# Tuning a nanobody against a DUF3343 protein

The target is a small DUF3343 domain-containing protein from a Clostridiales bacterium, and the sequence used here may be just one domain of it. The binding site is mostly helical, with a glutamate-rich stretch beside a methionine and a histidine.

The target sequence: MSQVLYTFSSSHTAMEAELLCEEMGHPCRLIPLPSMISAGCGLALLCPAASRGAVAGLLRQHQLETEGLYAGAGKVWEEMRDDLP

The starting nanobody, 126 residues long: QVQLQESGGGLVQAGGSLRLSCAASGSTSNIRIMGWYRQAPGKEREFVAGILSAGDAQYADSVKGRFTISRDNAKNTVYLQMNSLKPEDTAVYYCAVRLDGSRRGPLKNAGAYDYWGQGTQVTVSS

In silico complex, binder last:
């Protein structure tokens, strides 16, 4: 789809990921964790699909572990397994 | 409060090399970003290179492949290795830093930096 969504174990990690992406010029933003992915409260990082490779590399370099990666558009998300750190 | 001191500028012939240094002193325990900007006479200040504490770097297109930014976190010092210099590189070069937690924005945005050095002149003759 046109977007990817990274999920994290904590809001602190999600906020650090957003900060790094902004610094390196990637147009990512935090959104509330979609309810179809988790019933709990939390934050996820929404990125353009075209930025996925660069963002994954950035997060890995900074040891910011993700719990999941989803592809989608709007409210429909499908889990991707190949880019999990 | 952070003070920045650039050094290493000077006069060099086209095709030559220079290495700029910028040492940060004062309240330096949490410097997140260090960067280099330059300003030629009659032009706006422009981004040259920036580097995160972890080593992630970005460059202006006009200097990619010729300039290399690096930093020594223990010395709170940033370096700019400038190779294959051209007369167009003639400018005053400024060091800049962002402290952790102080500002937001991309490395390439001058407004994202908290402190600026006095500048060092680089002159490239043909």
């Amino acid at each position: 789809m046109s977007q990817v969504l990274y999920t994290f174990s904590s809001s602190h990690t999600a906020m650090e990921a957003e900060l790094l992406c902004e610094e390196m010029g990637h147009p990512c933003r935090l959104i509330p964790l979609p309810s179809m992915i988790s019933a709990g409260c939390g934050l996820a990082l929404l990125c353009p699909a075209a930025s996925r490779g660069a963002v994954a590399g950035l997060l890995r370099q900074h040891q910011l572990e993700t719990e999941g990666l989803y592809a989608g558009a709007g409210k429909v998300w499908e889990e991707m397994r190949d880019d999990l750190p | 409060q952070v003070q920045l001191q650039e050094s290493g500028g000077g006069l060099v012939q086209a095709g030559g090399s220079l290495r700029l240094s910028c040492a940060a002193s004062g309240s330096t325990s949490n410097i997140r970003i260090m960067g280099w900007y330059r300003q030629a006479p009659g032009k706006e200040r422009e981004f040259v290179a920036g580097i995160l504490s972890a080593g992630d770097a970005q460059y202006a297109d006009s200097v990619k492949g010729r300039f290399t930014i690096s930093r020594d976190n223990a010395k709170n010092t940033v370096y700019l290795q400038m190779n294959s210099l051209k007369p167009e590189d003639t400018a005053v070069y400024y060091c800049a830093v962002r402290l952790d937690g102080s500002r937001r924005g991309p490395l390439k945005n001058a407004g994202a930096y908290d402190y600026w050095g006095q500048g060092t002149q680089v002159t490239v003759s043909s």

Numbering runs sequentially along each chain and follows no antibody scheme. All structures and binding effects here are predictions from building and scoring modelled interfaces, with nothing measured.

The nanobody starts with all three of its binding loops on the target. CDR1 and CDR3 meet the glutamates, while CDR2 lies over the target's Met24 and His62. Every mutation is in the binder, and each variant is built from and compared with the working design, the best one so far.

## Arginine 32 to proline, isoleucine 33 to tryptophan, aspartate 56 to phenylalanine, glutamine 58 to lysine

In CDR1, Arg32 forms salt bridges with the target's Glu16 and Glu23, and Ile33 rests against Glu23. In CDR2, Asp56 hydrogen-bonds to the target's His62, and Gln58 to its Met24 backbone.

The variant scores far below the starting design and has no reliable modelled pose. Several polar contacts are disturbed at once, so no single mutation can be blamed.

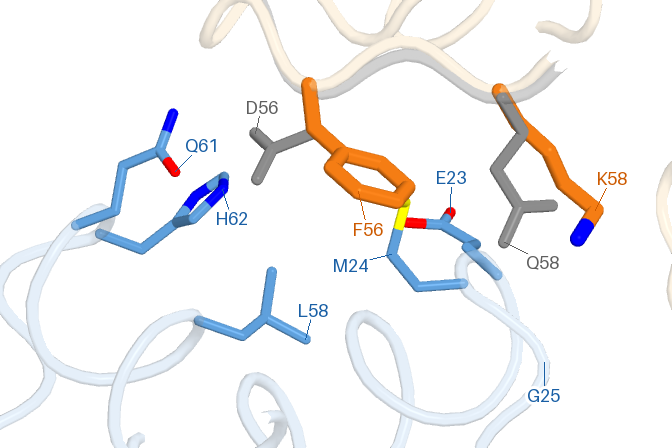
Aspartate 56 to phenylalanine and glutamine 58 to lysine, overlaid on the earlier pose near Met24 and His62, with old side chains gray, new ones orange and target residues blue. Only one of the repeated predictions is pictured each time, with dashes for its possible hydrogen bonds; the description keeps to bonds found in a majority of the models.

## Aspartate 56 to histidine, glycine 105 to arginine, proline 106 to glutamine, leucine 107 to glutamate

Asp56 touches the target's Met24 and His62. In CDR3, Gly105 and Pro106 only graze the target's Glu22 and Glu23, while Leu107 makes a backbone-to-backbone hydrogen bond with Glu23.

The result is a large predicted loss, with no dependable placement. Replacing both a glycine and a proline may reshape the loop, though the causes cannot be separated.

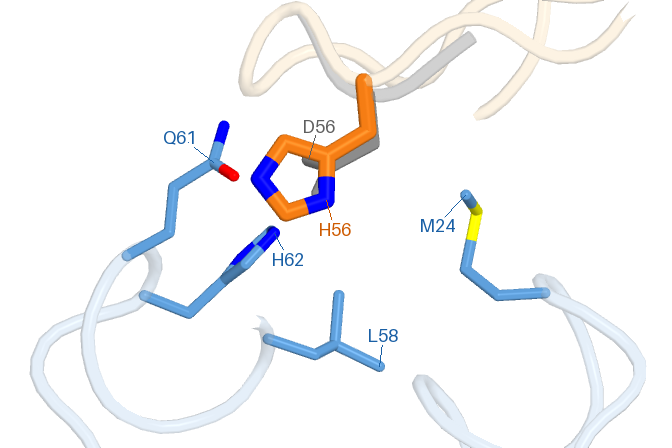
Aspartate 56 to histidine, overlaid on the earlier pose beside the target's Met24 and His62.

## Arginine 32 to proline, aspartate 56 to leucine, alanine 57 to serine, proline 106 to phenylalanine

Arg32 and Asp56 supply the salt bridges and hydrogen bond described above. Ala57, in CDR2, brushes the target's Met24, and Pro106 makes little contact.

This variant ranks far lower, and its position on the target is uncertain. Proline and leucine cannot reproduce those charged side chains' bonds, which is one plausible explanation.

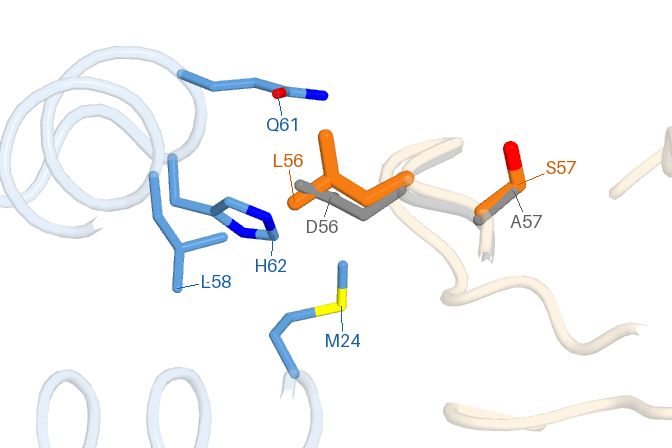
Aspartate 56 to leucine and alanine 57 to serine, overlaid on the earlier pose near the target's Met24 and His62.

## Glycine 105 to asparagine

Gly105 sits in CDR3, just within reach of the target's Glu22 and Glu23.

This mutation alone brings a large predicted loss and leaves no trustworthy pose. Glycine takes up little room and permits unusual backbone angles, and the loop may depend on either property.

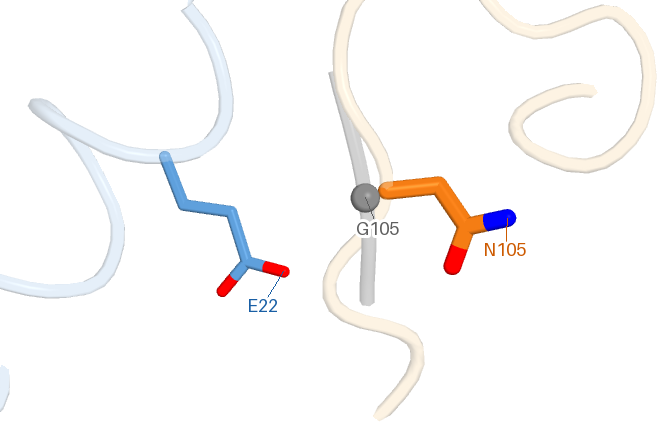
Glycine 105 to asparagine, beside the target's Glu22.

## Proline 106 to tyrosine

The neighboring Pro106 also only skims the target's Glu22 and Glu23.

Tyrosine is superior by the score, and this variant becomes the working design. The ring lies against the target's Met24 and Gly25, and the binder's Arg98 now presses against Glu23. A broad aromatic side chain probably covers surface that proline cannot reach.

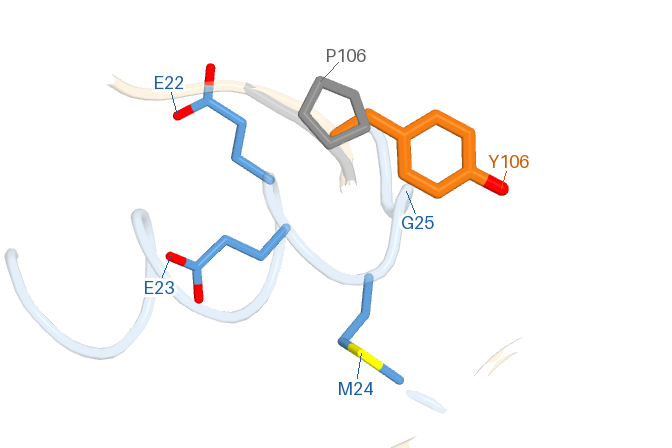
Proline 106 to tyrosine, with the target's Glu22, Glu23, Met24 and Gly25.

## Arginine 32 to valine, aspartate 56 to tyrosine, glutamine 58 to lysine, tyrosine 106 to tryptophan

Arg32 pairs with the target's Glu16 and Glu23, Asp56 bonds to its His62, and both Gln58 and Tyr106 contact its Met24.

The combination scores far below the working design, without a credible pose. Lost polar bonds could account for that, so it says little about tryptophan itself.

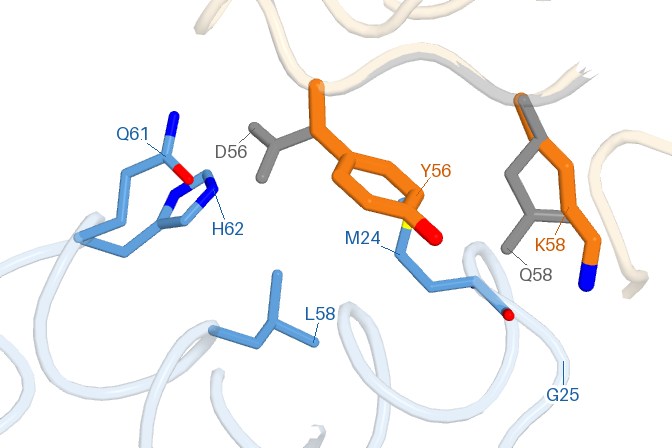
Aspartate 56 to tyrosine and glutamine 58 to lysine, overlaid on the earlier pose near the target's Met24 and His62.

## Isoleucine 33 to valine, aspartate 56 to asparagine, tyrosine 106 to phenylalanine, leucine 107 to tyrosine

Ile33 and Leu107 meet the target's Glu23, Asp56 its Met24 and His62, and Tyr106 its Met24 and Gly25.

Although most of these swaps are conservative, the variant is far inferior by the score and cannot be placed reliably. Every variant replacing Asp56 has fared badly, but always alongside other mutations, so its importance remains a suspicion.

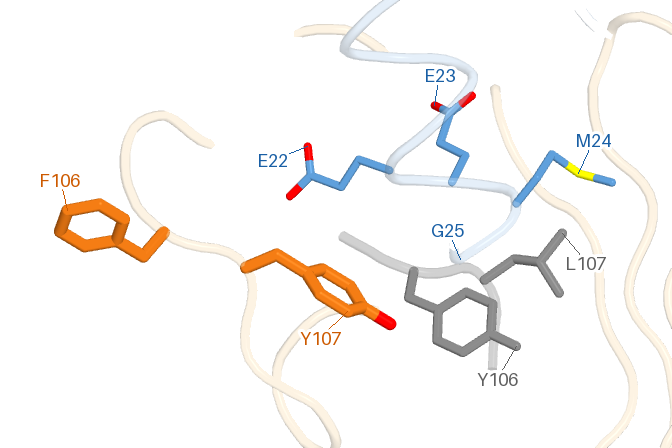
Tyrosine 106 to phenylalanine and leucine 107 to tyrosine, overlaid on the earlier pose along the target's Glu22 to Gly25.

## Leucine 107 to methionine

Leu107 in CDR3 hydrogen-bonds to the target's Glu23, main chain to main chain.

The variant ranks about level, and leucine stays. Methionine keeps the bond, though the binder's Arg98 fits less closely against Glu23. A backbone contact can plausibly accommodate either of these similar side chains.

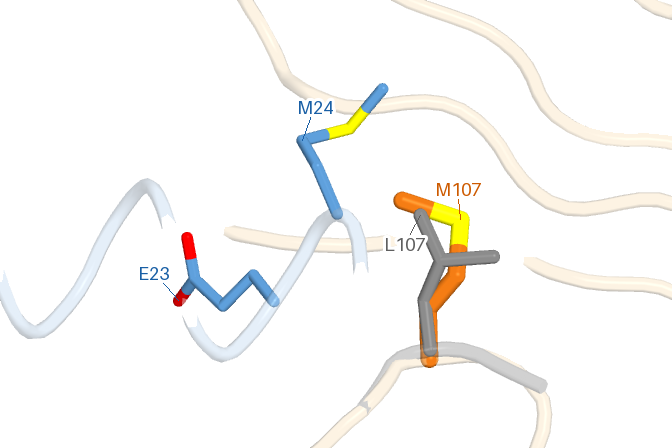
Leucine 107 to methionine, near the target's Glu23 and Met24.

## Tyrosine 106 to arginine

Tyr106 covers the target's Met24 and Gly25, next to the glutamates.

Arginine gives a predicted loss. It still reaches Gly25, but lets go of Met24 and forms no salt bridge. The position seems to reward covering the methionine more than adding positive charge.

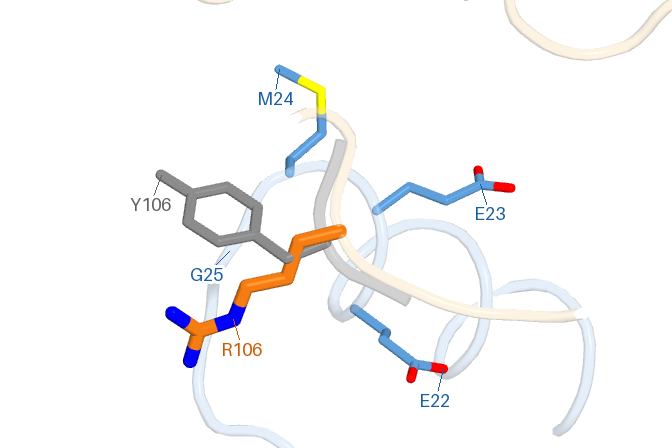
Tyrosine 106 to arginine, with the target's Glu22, Glu23, Met24 and Gly25.

## Serine 53 to arginine, alanine 54 to leucine, glutamine 58 to asparagine, leucine 107 to methionine

In CDR2, Ser53 has no consistent target contact, Ala54 grazes the target's Gln61 and His62, and Gln58 both touches Met24 and bonds to its backbone. Leu107 holds the backbone bond to Glu23.

Together they yield a predicted gain, and all four enter the working design. Leu54 nestles against Gln61 and His62, and its backbone hydrogen-bonds to Gln61. Asp56 now touches the target's Leu58, while Arg98 again loosens against Glu23. Asn58 and Met107 keep their hydrogen bonds, and Arg53 finds no steady partner. The added contact around Leu54 is a plausible source of the gain, but no variant isolates it.

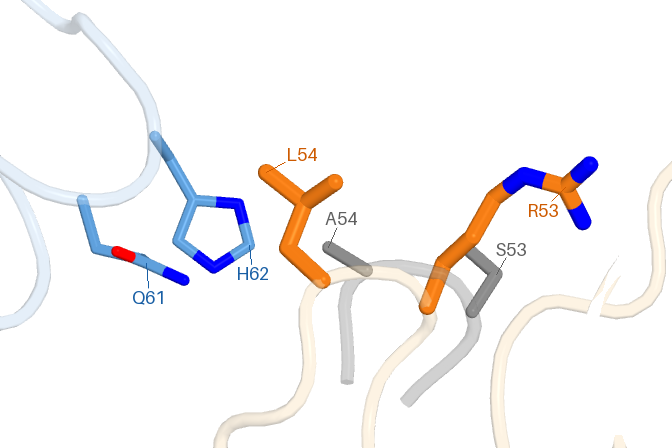
Alanine 54 to leucine and serine 53 to arginine, near the target's Gln61 and His62.

## Arginine 98 to asparagine

Arg98, in CDR3, forms a salt bridge with the target's Glu23.

The variant ranks higher and becomes the working design. Asn98 hardly reaches Glu23, and the binder's Arg32 fits less snugly against that glutamate while keeping its salt bridge. The contacts do not explain the gain, though two arginines around one glutamate may have been crowded.

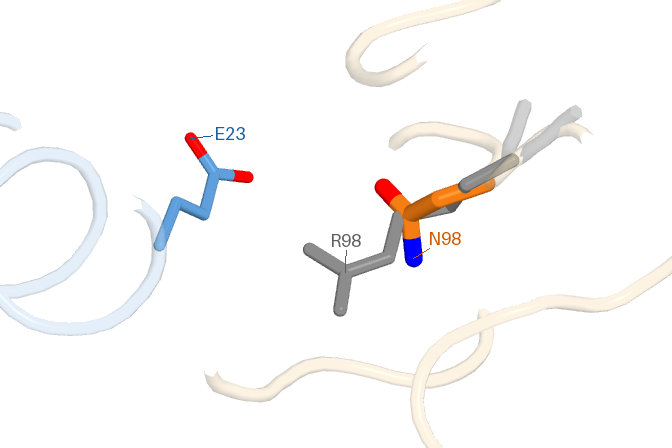
Arginine 98 to asparagine, beside the target's Glu23.

## Asparagine 58 to valine, aspartate 100 to tryptophan, arginine 104 to histidine, glycine 105 to asparagine

Asn58 bonds to the target's Met24 backbone. In CDR3, Asp100 brushes the target's Leu19, Arg104 rests on Leu19 and pairs with Glu18 and Glu22, and Gly105 skims Glu22 and Glu23.

A large predicted loss follows, with no convincing pose. Asparagine at 105 was damaging alone earlier and might be enough to explain it.

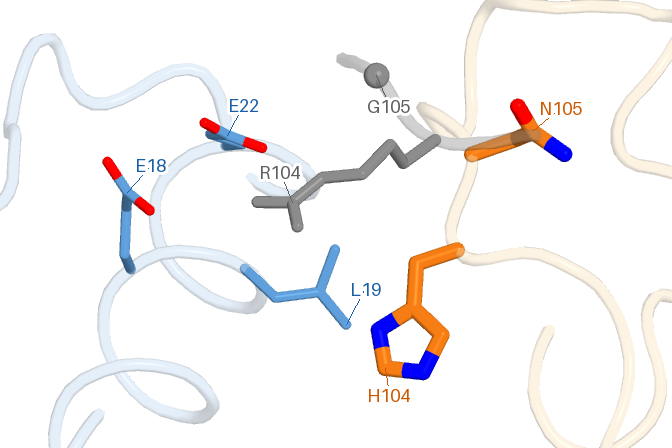
Arginine 104 to histidine and glycine 105 to asparagine, near the target's Glu18, Leu19 and Glu22.

## Glycine 105 to lysine

Gly105 makes only faint contact with the target's Glu22 and Glu23.

Lysine is inferior by the score. It settles against the target's Leu19 and Glu22, but the binder's Arg104 loses its hold on Glu18, Leu19 and Glu22. The new contacts apparently cannot compensate for the neighbor's losses.

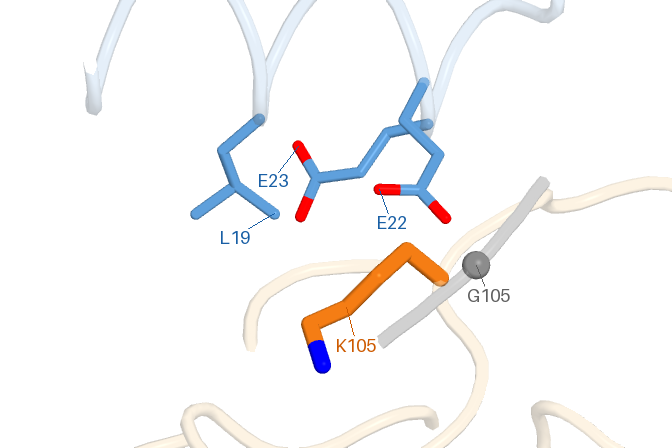
Glycine 105 to lysine, with the target's Leu19, Glu22 and Glu23.

## Aspartate 100 to glutamate

Asp100 lies at the edge of the interface, lightly touching the target's Leu19.

The score is essentially unchanged, and aspartate is kept. Glu100 has no lasting target contact, so preserving the charge at this peripheral spot probably alters little.

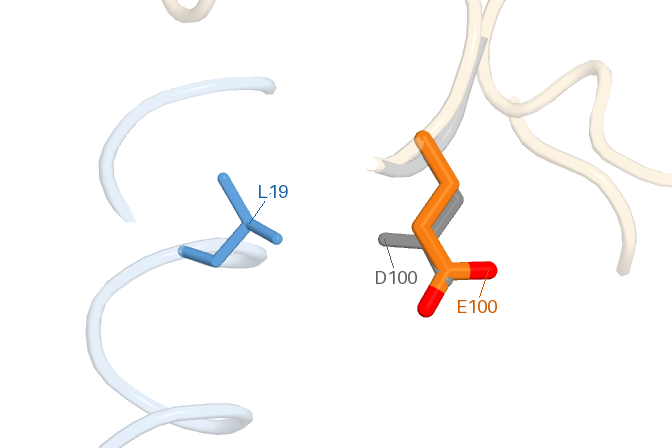
Aspartate 100 to glutamate, near the target's Leu19.

## Glycine 105 to serine

Gly105, close to the target's Glu22 and Glu23, is exchanged this time for a small polar residue.

The variant scores far below the working design. Serine grazes the same glutamates, yet the binder's Arg104 loses its salt bridges to Glu18 and Glu22. Since small, medium and long side chains all lose here, glycine probably allows a loop shape that positions Arg104. Lysine's own contacts may have softened its loss.

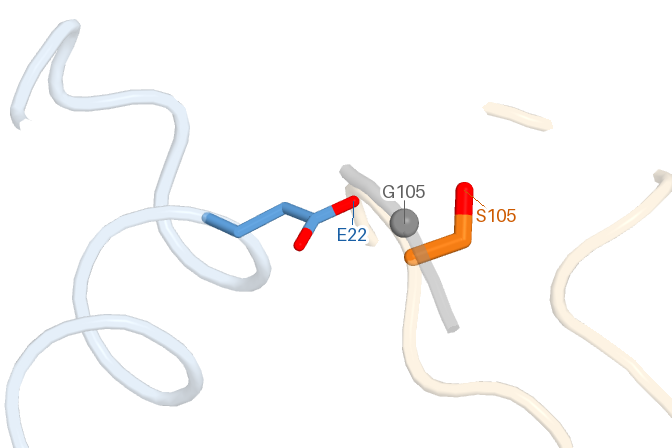
Glycine 105 to serine, beside the target's Glu22.

## Arginine 32 to histidine

Arg32 reaches from CDR1 to pair with the target's Glu16 and Glu23 and lean on Leu19.

Histidine ranks far lower. It makes only a hydrogen bond to Glu23, and the binder's Arg104 shifts to Glu16 and Glu23, abandoning Glu18 and Glu22. Shorter and mostly uncharged, histidine seems to leave a single arginine facing more glutamates than it can serve.

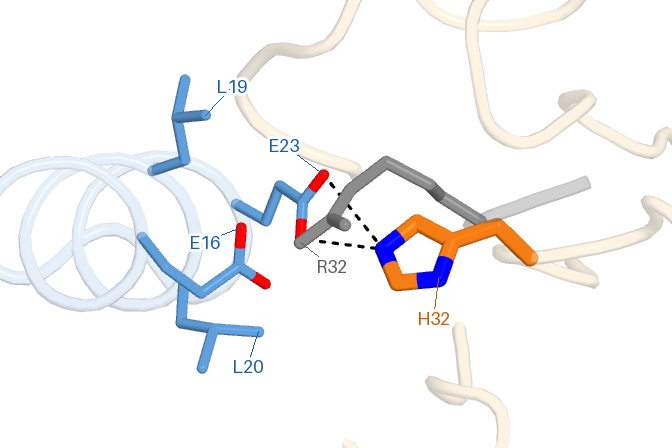
Arginine 32 to histidine, with the target's Glu16, Leu19, Leu20 and Glu23.

## Arginine 104 to methionine

Arg104 lies across the target's Leu19 and forms salt bridges with Glu18 and Glu22.

The mutation causes a large predicted loss, and no reliable pose emerges. Methionine resembles arginine's greasy stem but lacks its charged tip, suggesting that the salt bridges matter.

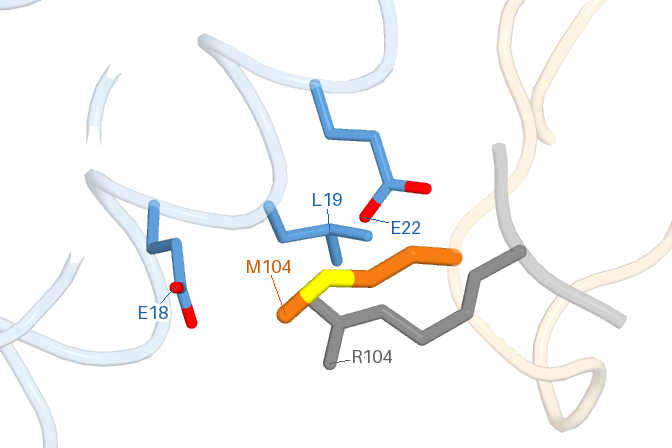
Arginine 104 to methionine, near the target's Glu18, Leu19 and Glu22.

## The final design

The best design is the variant that introduced arginine 98 to asparagine. It also carries Arg53, Leu54, Asn58, Tyr106 and Met107. It scores far above the start, and its interface is predicted with confidence.

Its sequence: QVQLQESGGGLVQAGGSLRLSCAASGSTSNIRIMGWYRQAPGKEREFVAGILRLGDANYADSVKGRFTISRDNAKNTVYLQMNSLKPEDTAVYYCAVNLDGSRRGYMKNAGAYDYWGQGTQVTVSS

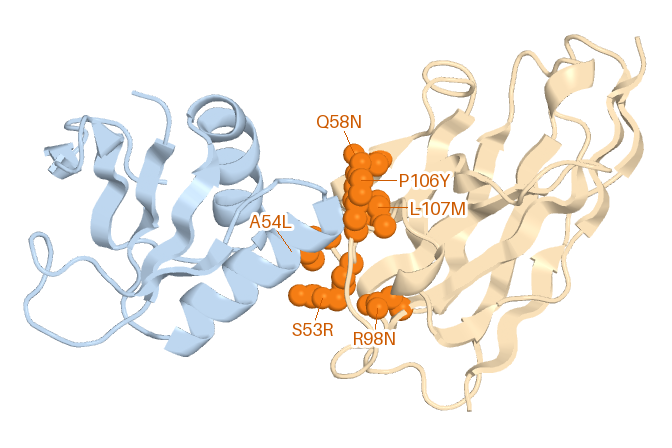
The final complex, with the target pale blue, the binder pale orange and side chains that differ from the start as orange spheres.

## What this target wants from a binder

The predictions favor long, positively charged side chains at binder positions 32 and 104. Arg32 serves the target's Glu16 and Glu23, Arg104 serves Glu18 and Glu22, and both rest on Leu19. Glycine is preferred at 105, probably to keep Arg104 in place.

Around the target's Met24 and Gly25, the models favor tyrosine at binder position 106. The best design also sets Leu54 against the target's Gln61 and His62, Ile33 and Leu52 against Glu23, and hydrogen-bonding side chains at 56 and 58, though none of these was tested alone. Position 107 bonds through its backbone and accepts leucine or methionine.

The predictions argue against replacing either key arginine, adding a side chain at 105, or changing several established polar contacts at once. They also discourage adding positive charge simply because the site is acidic: lysine at 105 and arginine at 106 both rank lower, and position 98 scores better with asparagine than with arginine.